Researcher: Which surface of the target does the binder cover? The target is the KH-like domain of the GTPase Der from Parasynechococcus marenigrum, and the binder is a nanobody.

Target: RRVSTSVVNEVLKEALSWRSPPTTRGGRQGRLYYGTQVASRPPSFTLFVNDPKLFGDTYRRYVERQIREGLGFDGTPVKLYWRGKQ

Starting binder: QVQLVESGGGLVQAGGSLRLSCAASGFTHRIYIMAWYRQAPGKEREWVAAIFTGTGRTKYADSVKGRFTISRDNAKNTVYLQMNSLKPEDTAVYYCYVLADSSYWGQGTQVTVSA

Predicted structure:
Amino acid sequence: RRVSTSVVNEVLKEALSWRSPPTTRGGRQGRLYYGTQVASRPPSFTLFVNDPKLFGDTYRRYVERQIREGLGFDGTPVKLYWRGKQ
Amino acid sequence: QVQLVESGGGLVQAGGSLRLSCAASGFTHRIYIMAWYRQAPGKEREWVAAIFTGTGRTKYADSVKGRFTISRDNAKNTVYLQMNSLKPEDTAVYYCYVLADSSYWGQGTQVTVSA
């Protein structure tokens, strides 16, 4: 199943509003610019961020869960690819 | 044609309760999220509570946890917000939100909590 980029980004916007990425000791915080679905078997999404290193494993699992639940992929593995802006 | 019909707002004394309803009709696409937002005068609209339609899982803003409960009636596509222990700080226009093929917003219902 393929989900439109606009719906993907609304779920991501809500997920970040519900729980912001943690701020590092240096005061830097992850920023997510947008995401899009890049595959459907399994559902796979690329998330474009300022710096993937700012998104730790715990936060990545949180976002993965919000995408799975918010886009209706419960019981389906989803893959997230975290890309820095180039 | 998509419609979101909100009801249940009003004036209530601090400590009181209100129950908001939002009936969603005319949707031909899957509904993913139903939620409530609020906007107080001079402030940005803020998220209050959400429910995922697939799992029934709920989430709440910290300011309302333990006082507000979001629920839905799957058969009627209606979402509710039970608001207990209301405070003057809860005074706002409350908006119903539905995520389906796009974002849909209700027109809002006023909740006023007097001291």

Modeller: It covers two helical stretches and nearby loops, where the target's hydrophobic Val7, Trp18 and Leu71 mix with its acidic Glu10, Glu14 and Glu69. Binder residues Trp47, Ala50, Phe52 and Lys59 gather on target Trp18, while binder Tyr37 hydrogen-bonds to target Glu14. Numbering is sequential along each chain, with no antibody scheme. Every complex is a model, so structures and outcomes are computed, not measured.

Researcher: Each design modifies the parent, the best so far. Is binding predicted to improve with A50Y, F52I and K59F?

Modeller: No, it is far worse, with no reliable pose. All three CDR2 positions lie against target Trp18 in the parent, and Phe52 also meets target Glu69 and Gly70. Two new rings may crowd that site, though the swaps can't be separated.

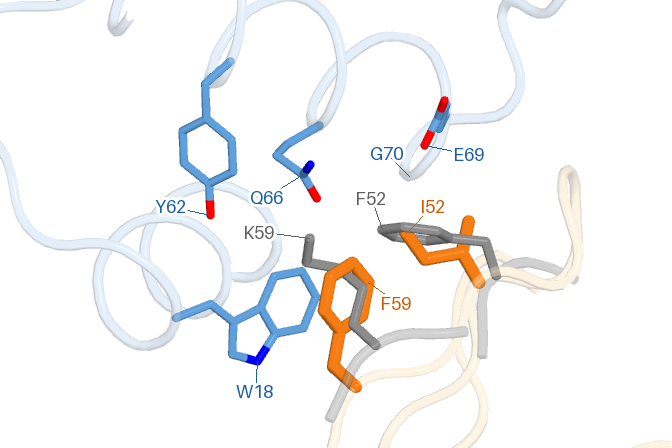
F52I and K59F near target Trp18, Glu69 and Gly70, with old side chains gray, new ones orange and target residues blue. Throughout, dashed lines are the polar contacts of just the one model drawn; the text goes by what most predictions agree on, which may be fewer bonds.

Researcher: With R57Y, Y97V and L99R, is modelled binding tightened or loosened?

Modeller: Greatly loosened, by the look of it, and the placement is uncertain. The design gives up Arg57's salt bridge to target Glu69 and, in CDR3, Leu99's packing on target Glu10. Tyr97 only grazes the target. Arginine might seem to suit a glutamate, but this combination shows no benefit.

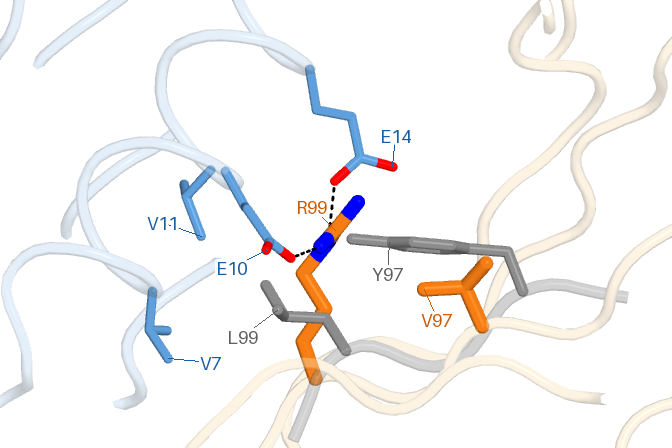
L99R and Y97V near target Val7, Glu10 and Glu14.

Researcher: Would T55N with S102R make a weaker binder?

Modeller: Not weaker; stronger, in fact, as predicted. Thr55 in CDR2 only brushes target Asp74, whereas Asn55 packs against it and forms a hydrogen bond, an amide being a good donor to a carboxylate. Position 102 makes no lasting contact either way, and Tyr32 loses its contacts with target Arg1 and Gly70. The new bond plausibly helps, though neither swap is isolated. This design becomes the parent.

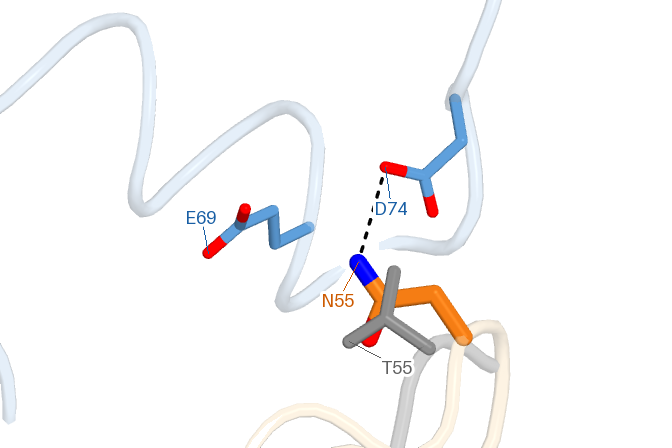
T55N near target Glu69 and Asp74.

Researcher: In which direction do N55P and A100G push predicted binding?

Modeller: Sharply downward. Pro55 rests against target Glu69 and Asp74 but cannot donate a hydrogen bond, and it constrains the backbone. Position 100 just skims target Val7 before and after, so I suspect the proline more.

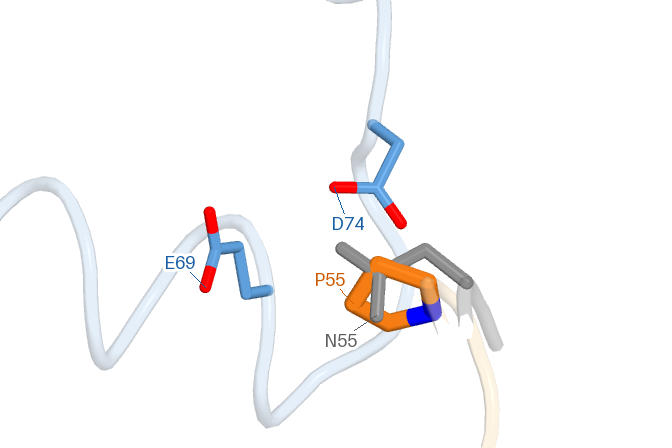
N55P near target Glu69 and Asp74.

Researcher: Weaker or stronger: the design with R30L, D101N and S103D?

Modeller: Much weaker in the prediction, without a dependable pose. Leucine removes Arg30's like-charge pairing with target Arg1, and Asp101 has little contact to lose. But Ser103 hydrogen-bonds to target Glu10, and an aspartate there could repel it.

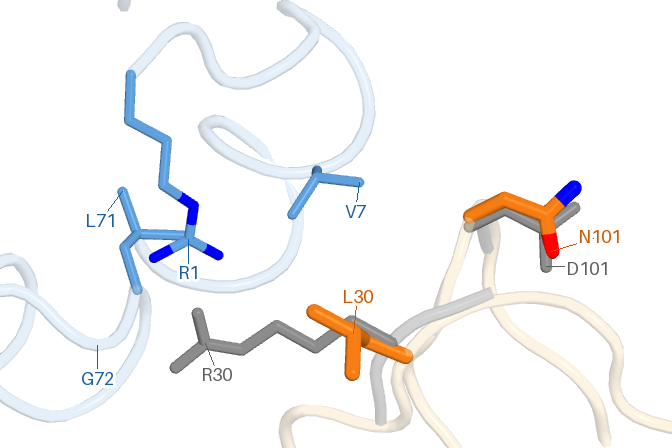
R30L and D101N near target Arg1, Val7 and Leu71.

Researcher: Does the binder do better with Y32H and A50E?

Modeller: No, it is predicted to bind far worse, and no clear pose emerges. Tyr32 in CDR1 covers target Val7 and Leu71, and histidine is smaller and more polar. Glutamate at 50 would put a charge against target Trp18. Either could spoil a hydrophobic contact.

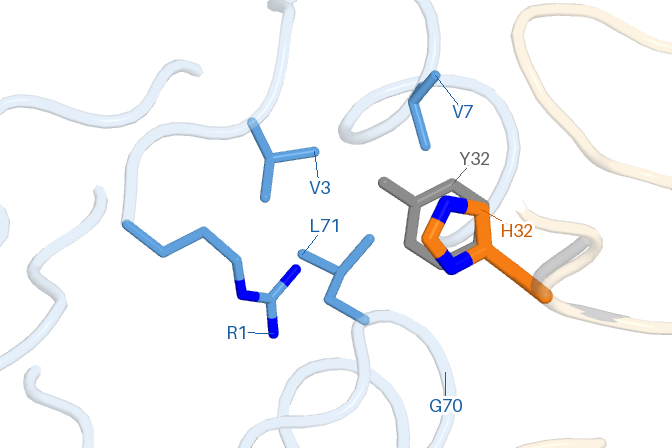
Y32H, overlaid on the parent's pose, near target Val7 and Leu71.

Researcher: Do R30K, Y97Q and S103D tighten or loosen binding?

Modeller: They loosen it greatly in the model, leaving the pose unresolved. Lysine keeps the positive charge near target Arg1, glutamine removes a ring near target Glu10 and Glu14, and aspartate again threatens repulsion from target Glu10. That recurring aspartate is a suspect, but never appears alone.

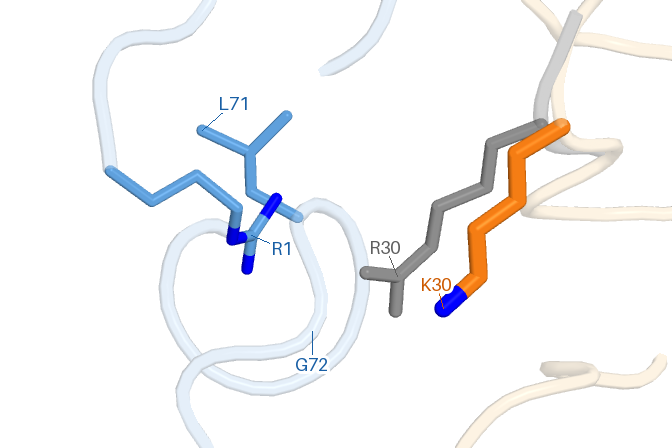
R30K, overlaid on the parent's pose, near target Arg1, Leu71 and Gly72.

Researcher: Do Y97A and D101E weaken the binder?

Modeller: Yes, a far weaker binder is predicted, with no trustworthy placement. Both CDR3 positions make only glancing contact in the parent, 97 with target Glu10 and Glu14, and 101 with target Ser6 and Val7. The contacts don't explain so large a loss.

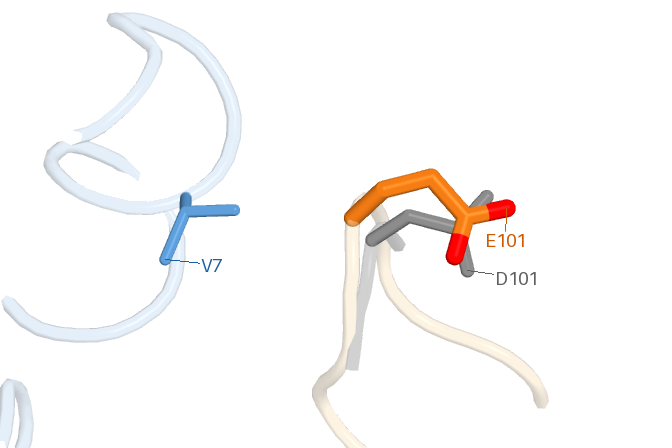
D101E near target Val7.

Researcher: Which way do Y32L, A50V and F52R move binding?

Modeller: Downward in the prediction. Arg52 forms salt bridges with target Glu14 and Glu69 and a hydrogen bond to target Gln66, but leaves target Trp18, which Val50 still touches. Leu32 keeps target Leu71 and loses target Val7. Elsewhere, Arg30 bonds to the backbone of target Gly72 and Leu99 reaches target Val7, while Tyr37 and Ser103 lose their hydrogen bonds. The new charge pairs apparently don't repay the losses.

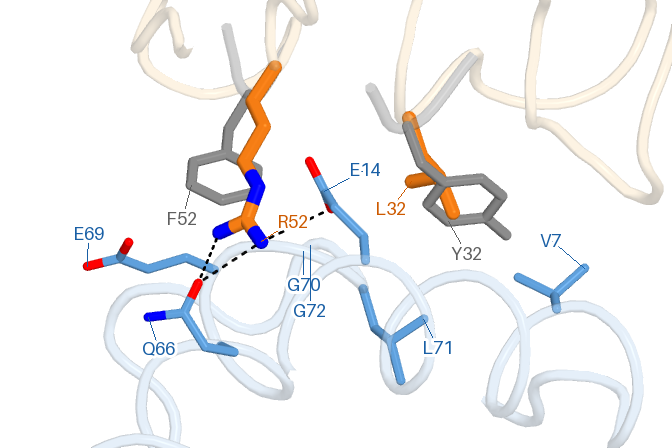
F52R and Y32L near target Val7, Glu14, Glu69 and Leu71.

Researcher: Weaker or stronger with Y32H and N55Y?

Modeller: Far weaker, as modelled, and the pose is in doubt. Histidine again offers less hydrophobic surface to target Val7 and Leu71, and a bulky tyrosine replaces the amide bonded to target Asp74. Either may be responsible.

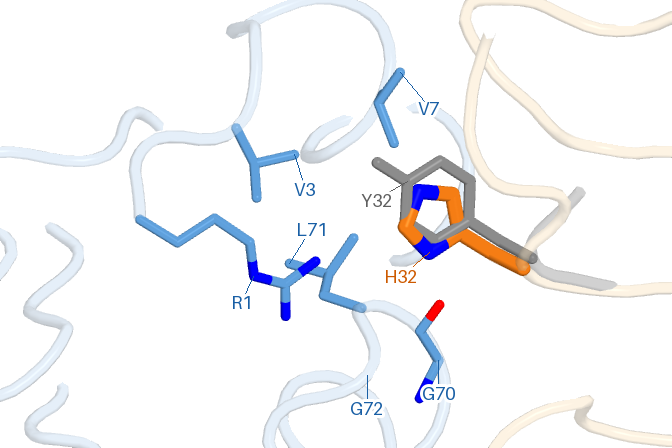
Y32H near target Val7, Gly70 and Leu71.

Researcher: Is binding better with R30D, N55T and R57D?

Modeller: No, the prediction is much worse, with no settled pose. Asp30 could complement target Arg1, and Asp57 target Arg65. However, Asp57 would also face target Glu69, turning a salt bridge into likely repulsion, and Asn55's bond to target Asp74 goes too.

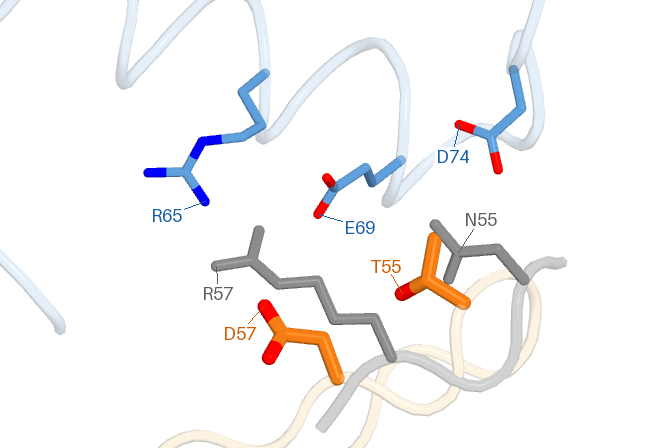
R57D and N55T near target Arg65, Glu69 and Asp74.

Researcher: With R30H, Y32I and Y97N, is binding tightened or loosened?

Modeller: Heavily loosened, by the look of the model, which finds no convincing pose. Histidine should ease the repulsion from target Arg1, but two tyrosines go, one covering target Val7 and Leu71 and one bordering target Glu10 and Glu14. Smaller side chains may fill those spaces poorly.

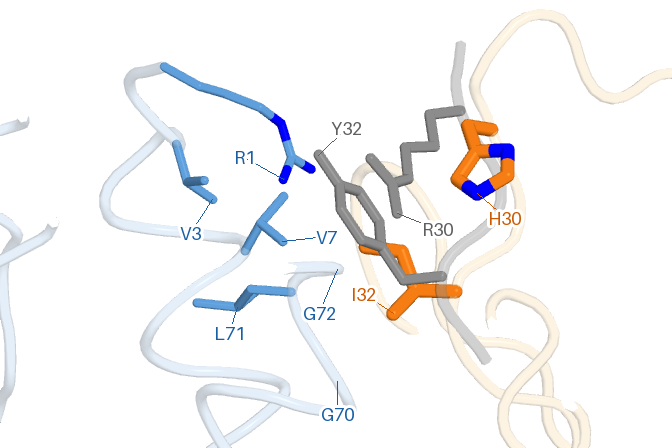
Y32I and R30H near target Arg1, Val7 and Leu71.

Researcher: Would T53A, G54A and R57N make the binder weaker?

Modeller: Not weaker; it is predicted to be stronger. Arg57 pairs with target Glu69 but also presses against the positive target Arg65. Neutral Asn57 hydrogen-bonds to target Glu69 without that conflict, which may outweigh the lost salt bridge. Ala54 gains a light touch on target Glu69 and Gly72, and position 53 has no persistent contact. All three swaps pass into the new parent, where Asn55 also bonds to target Glu69.

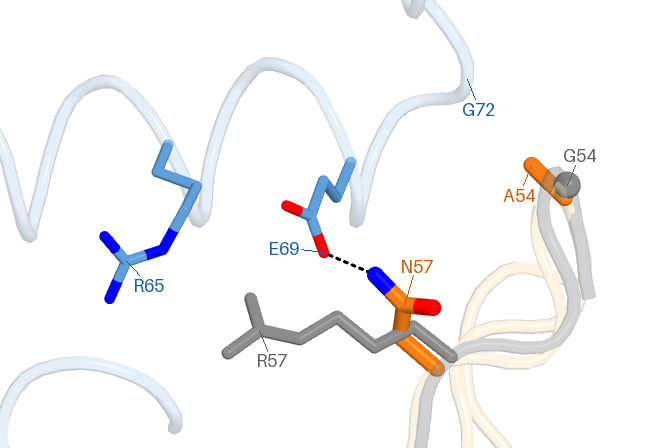
R57N and G54A near target Arg65, Glu69 and Gly72.

Researcher: In which direction do H29Q, N55T and N57R push binding?

Modeller: Steeply downward, the model says. Thr55 touches target Asp74 but loses both hydrogen bonds. Arg57 regains its salt bridge along with its closeness to target Arg65. Position 29 stays out of steady contact, so the two asparagines probably matter.

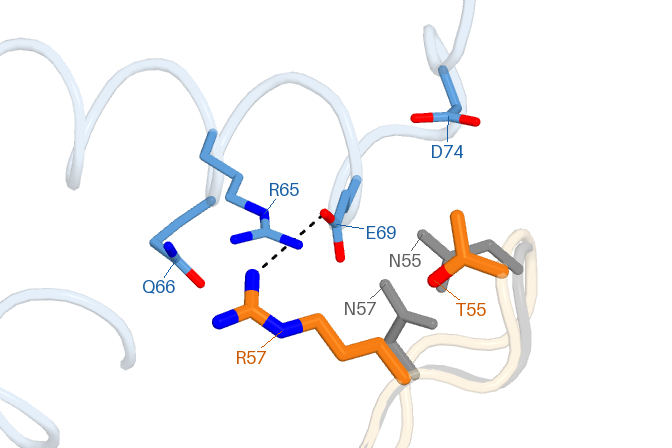
N55T and N57R near target Arg65, Glu69 and Asp74.

Researcher: Weaker or stronger: N55G with K59W?

Modeller: Much weaker in the prediction. Trp59 keeps lysine's contact with target Trp18 and adds target Tyr62 and Gln66. Gly55, lacking a side chain, loses the bonds to target Glu69 and Asp74. Broader packing seemingly can't compensate, or the tryptophan carries its own cost.

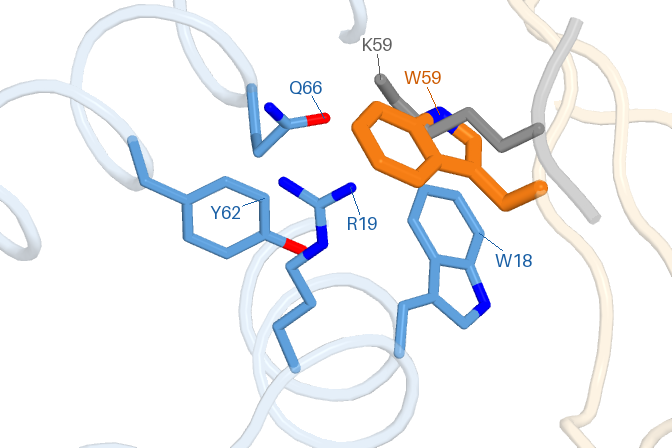
K59W near target Trp18, Tyr62 and Gln66.

Researcher: Does it bind better with F52Y, N55T and L99K?

Modeller: No, predicted binding is far worse and the pose unreliable. The design adds a hydroxyl where Phe52 meets target Trp18, Glu69 and Gly70, removes the amide at 55, and puts a charge where Leu99 lies on target Glu10. The blame can't be divided.

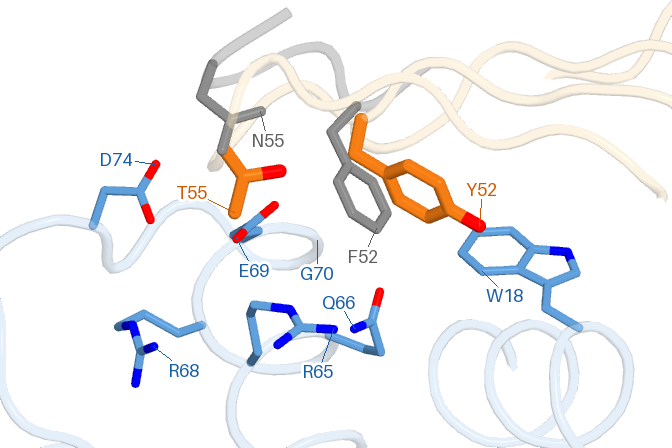
F52Y and N55T, overlaid on the parent's pose, near target Trp18, Glu69 and Asp74.

Researcher: Do K59I and S103Y tighten or loosen modelled binding?

Modeller: Seemingly neither. Ile59 packs against target Trp18 as lysine does, suggesting the charge is dispensable. Tyr103 trades serine's hydrogen bond to target Glu10 for packing. Binder Ile33 and Tyr37 gain contacts with target Trp18, and Asn55 packs on target Asp74, without net benefit. The parent stays.

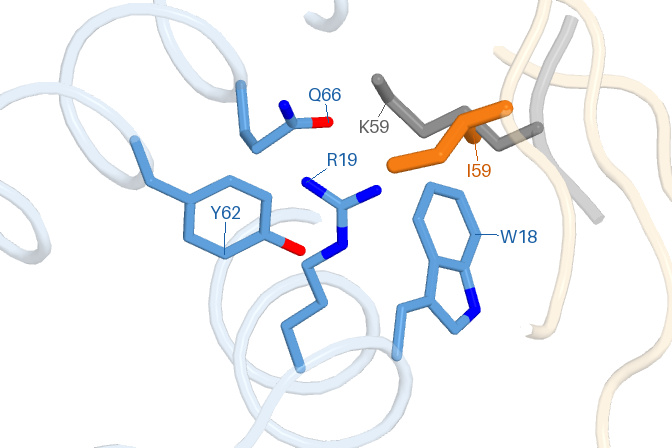
K59I near target Trp18, Tyr62 and Gln66.

Researcher: Would D101N and S103N weaken it?

Modeller: Not weaker, just about equivalent in the prediction. Position 101 still brushes target Ser6 and Val7, and Asn103 only grazes target Glu10. Serine's hydrogen bond therefore looks expendable. The parent is unchanged.

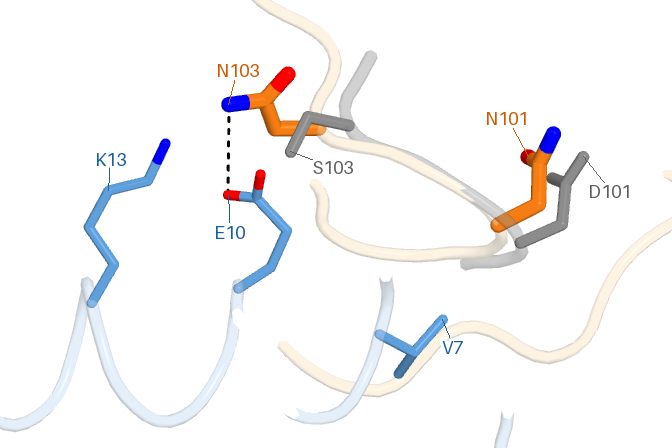
D101N and S103N near target Val7, Glu10 and Lys13.

Researcher: Which way do F52L and S103I push binding?

Modeller: Upward, as computed, and both are kept. Leu52 retains target Trp18 and Glu69 while releasing target Gly70. Ile103 packs on target Glu10 in place of the hydrogen bond, plausibly along the glutamate's nonpolar stem. Binder Ile33 gains packing on target Trp18, and Tyr97 a hydrogen bond to target Glu14. The fit may be closer, though neither swap can claim it alone.

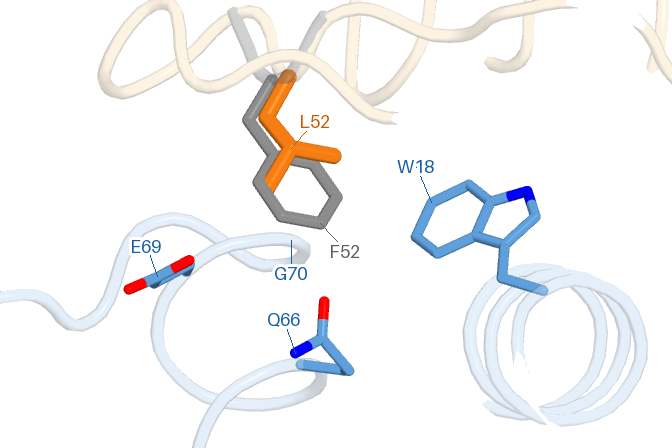
F52L near target Trp18, Glu69 and Gly70.

Researcher: Which design is best overall?

Modeller: That one, carrying F52L, T53A, G54A, T55N, R57N, S102R and S103I. Its modelled interface is confident, and it is predicted to bind far better than the start.

Final binder: QVQLVESGGGLVQAGGSLRLSCAASGFTHRIYIMAWYRQAPGKEREWVAAILAANGNTKYADSVKGRFTISRDNAKNTVYLQMNSLKPEDTAVYYCYVLADRIYWGQGTQVTVSA

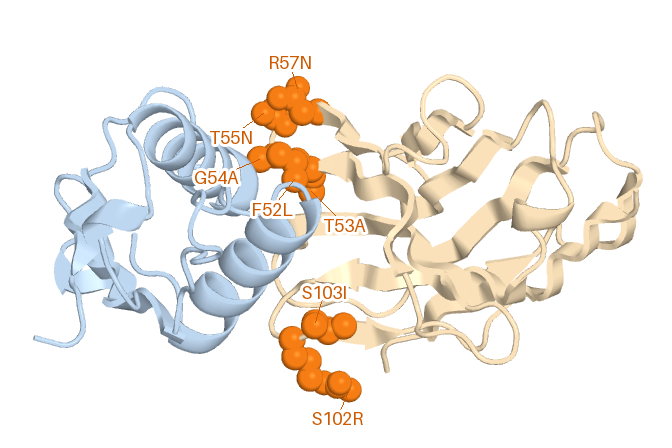
The whole final complex, with the target pale blue, the binder pale orange and side chains that differ from the start as orange spheres.

Researcher: What does this target want from a binder?

Modeller: The predictions favor nonpolar packing around target Trp18, from binder Ile33, Trp47, a small Ala50, Leu52 and the stem of Lys59. They favor Tyr32 over target Val7 and Leu71, Tyr37 and Tyr97 bonding to target Glu14, and aliphatic residues at 99 and 103 against target Glu10. At 55 and 57 they favor asparagines, donating hydrogen bonds to target Asp74 and Glu69 without bringing a charge near target Arg65.

Since the swaps come in groups, the cautions are inferences. The predictions disfavor replacing Tyr32, Asn55 or Tyr97, enlarging Ala50, or putting aspartate at 57 or 103. Despite the target's acidic residues, they also disfavor trading the hydrophobic side chains at 52 and 99 for positive ones.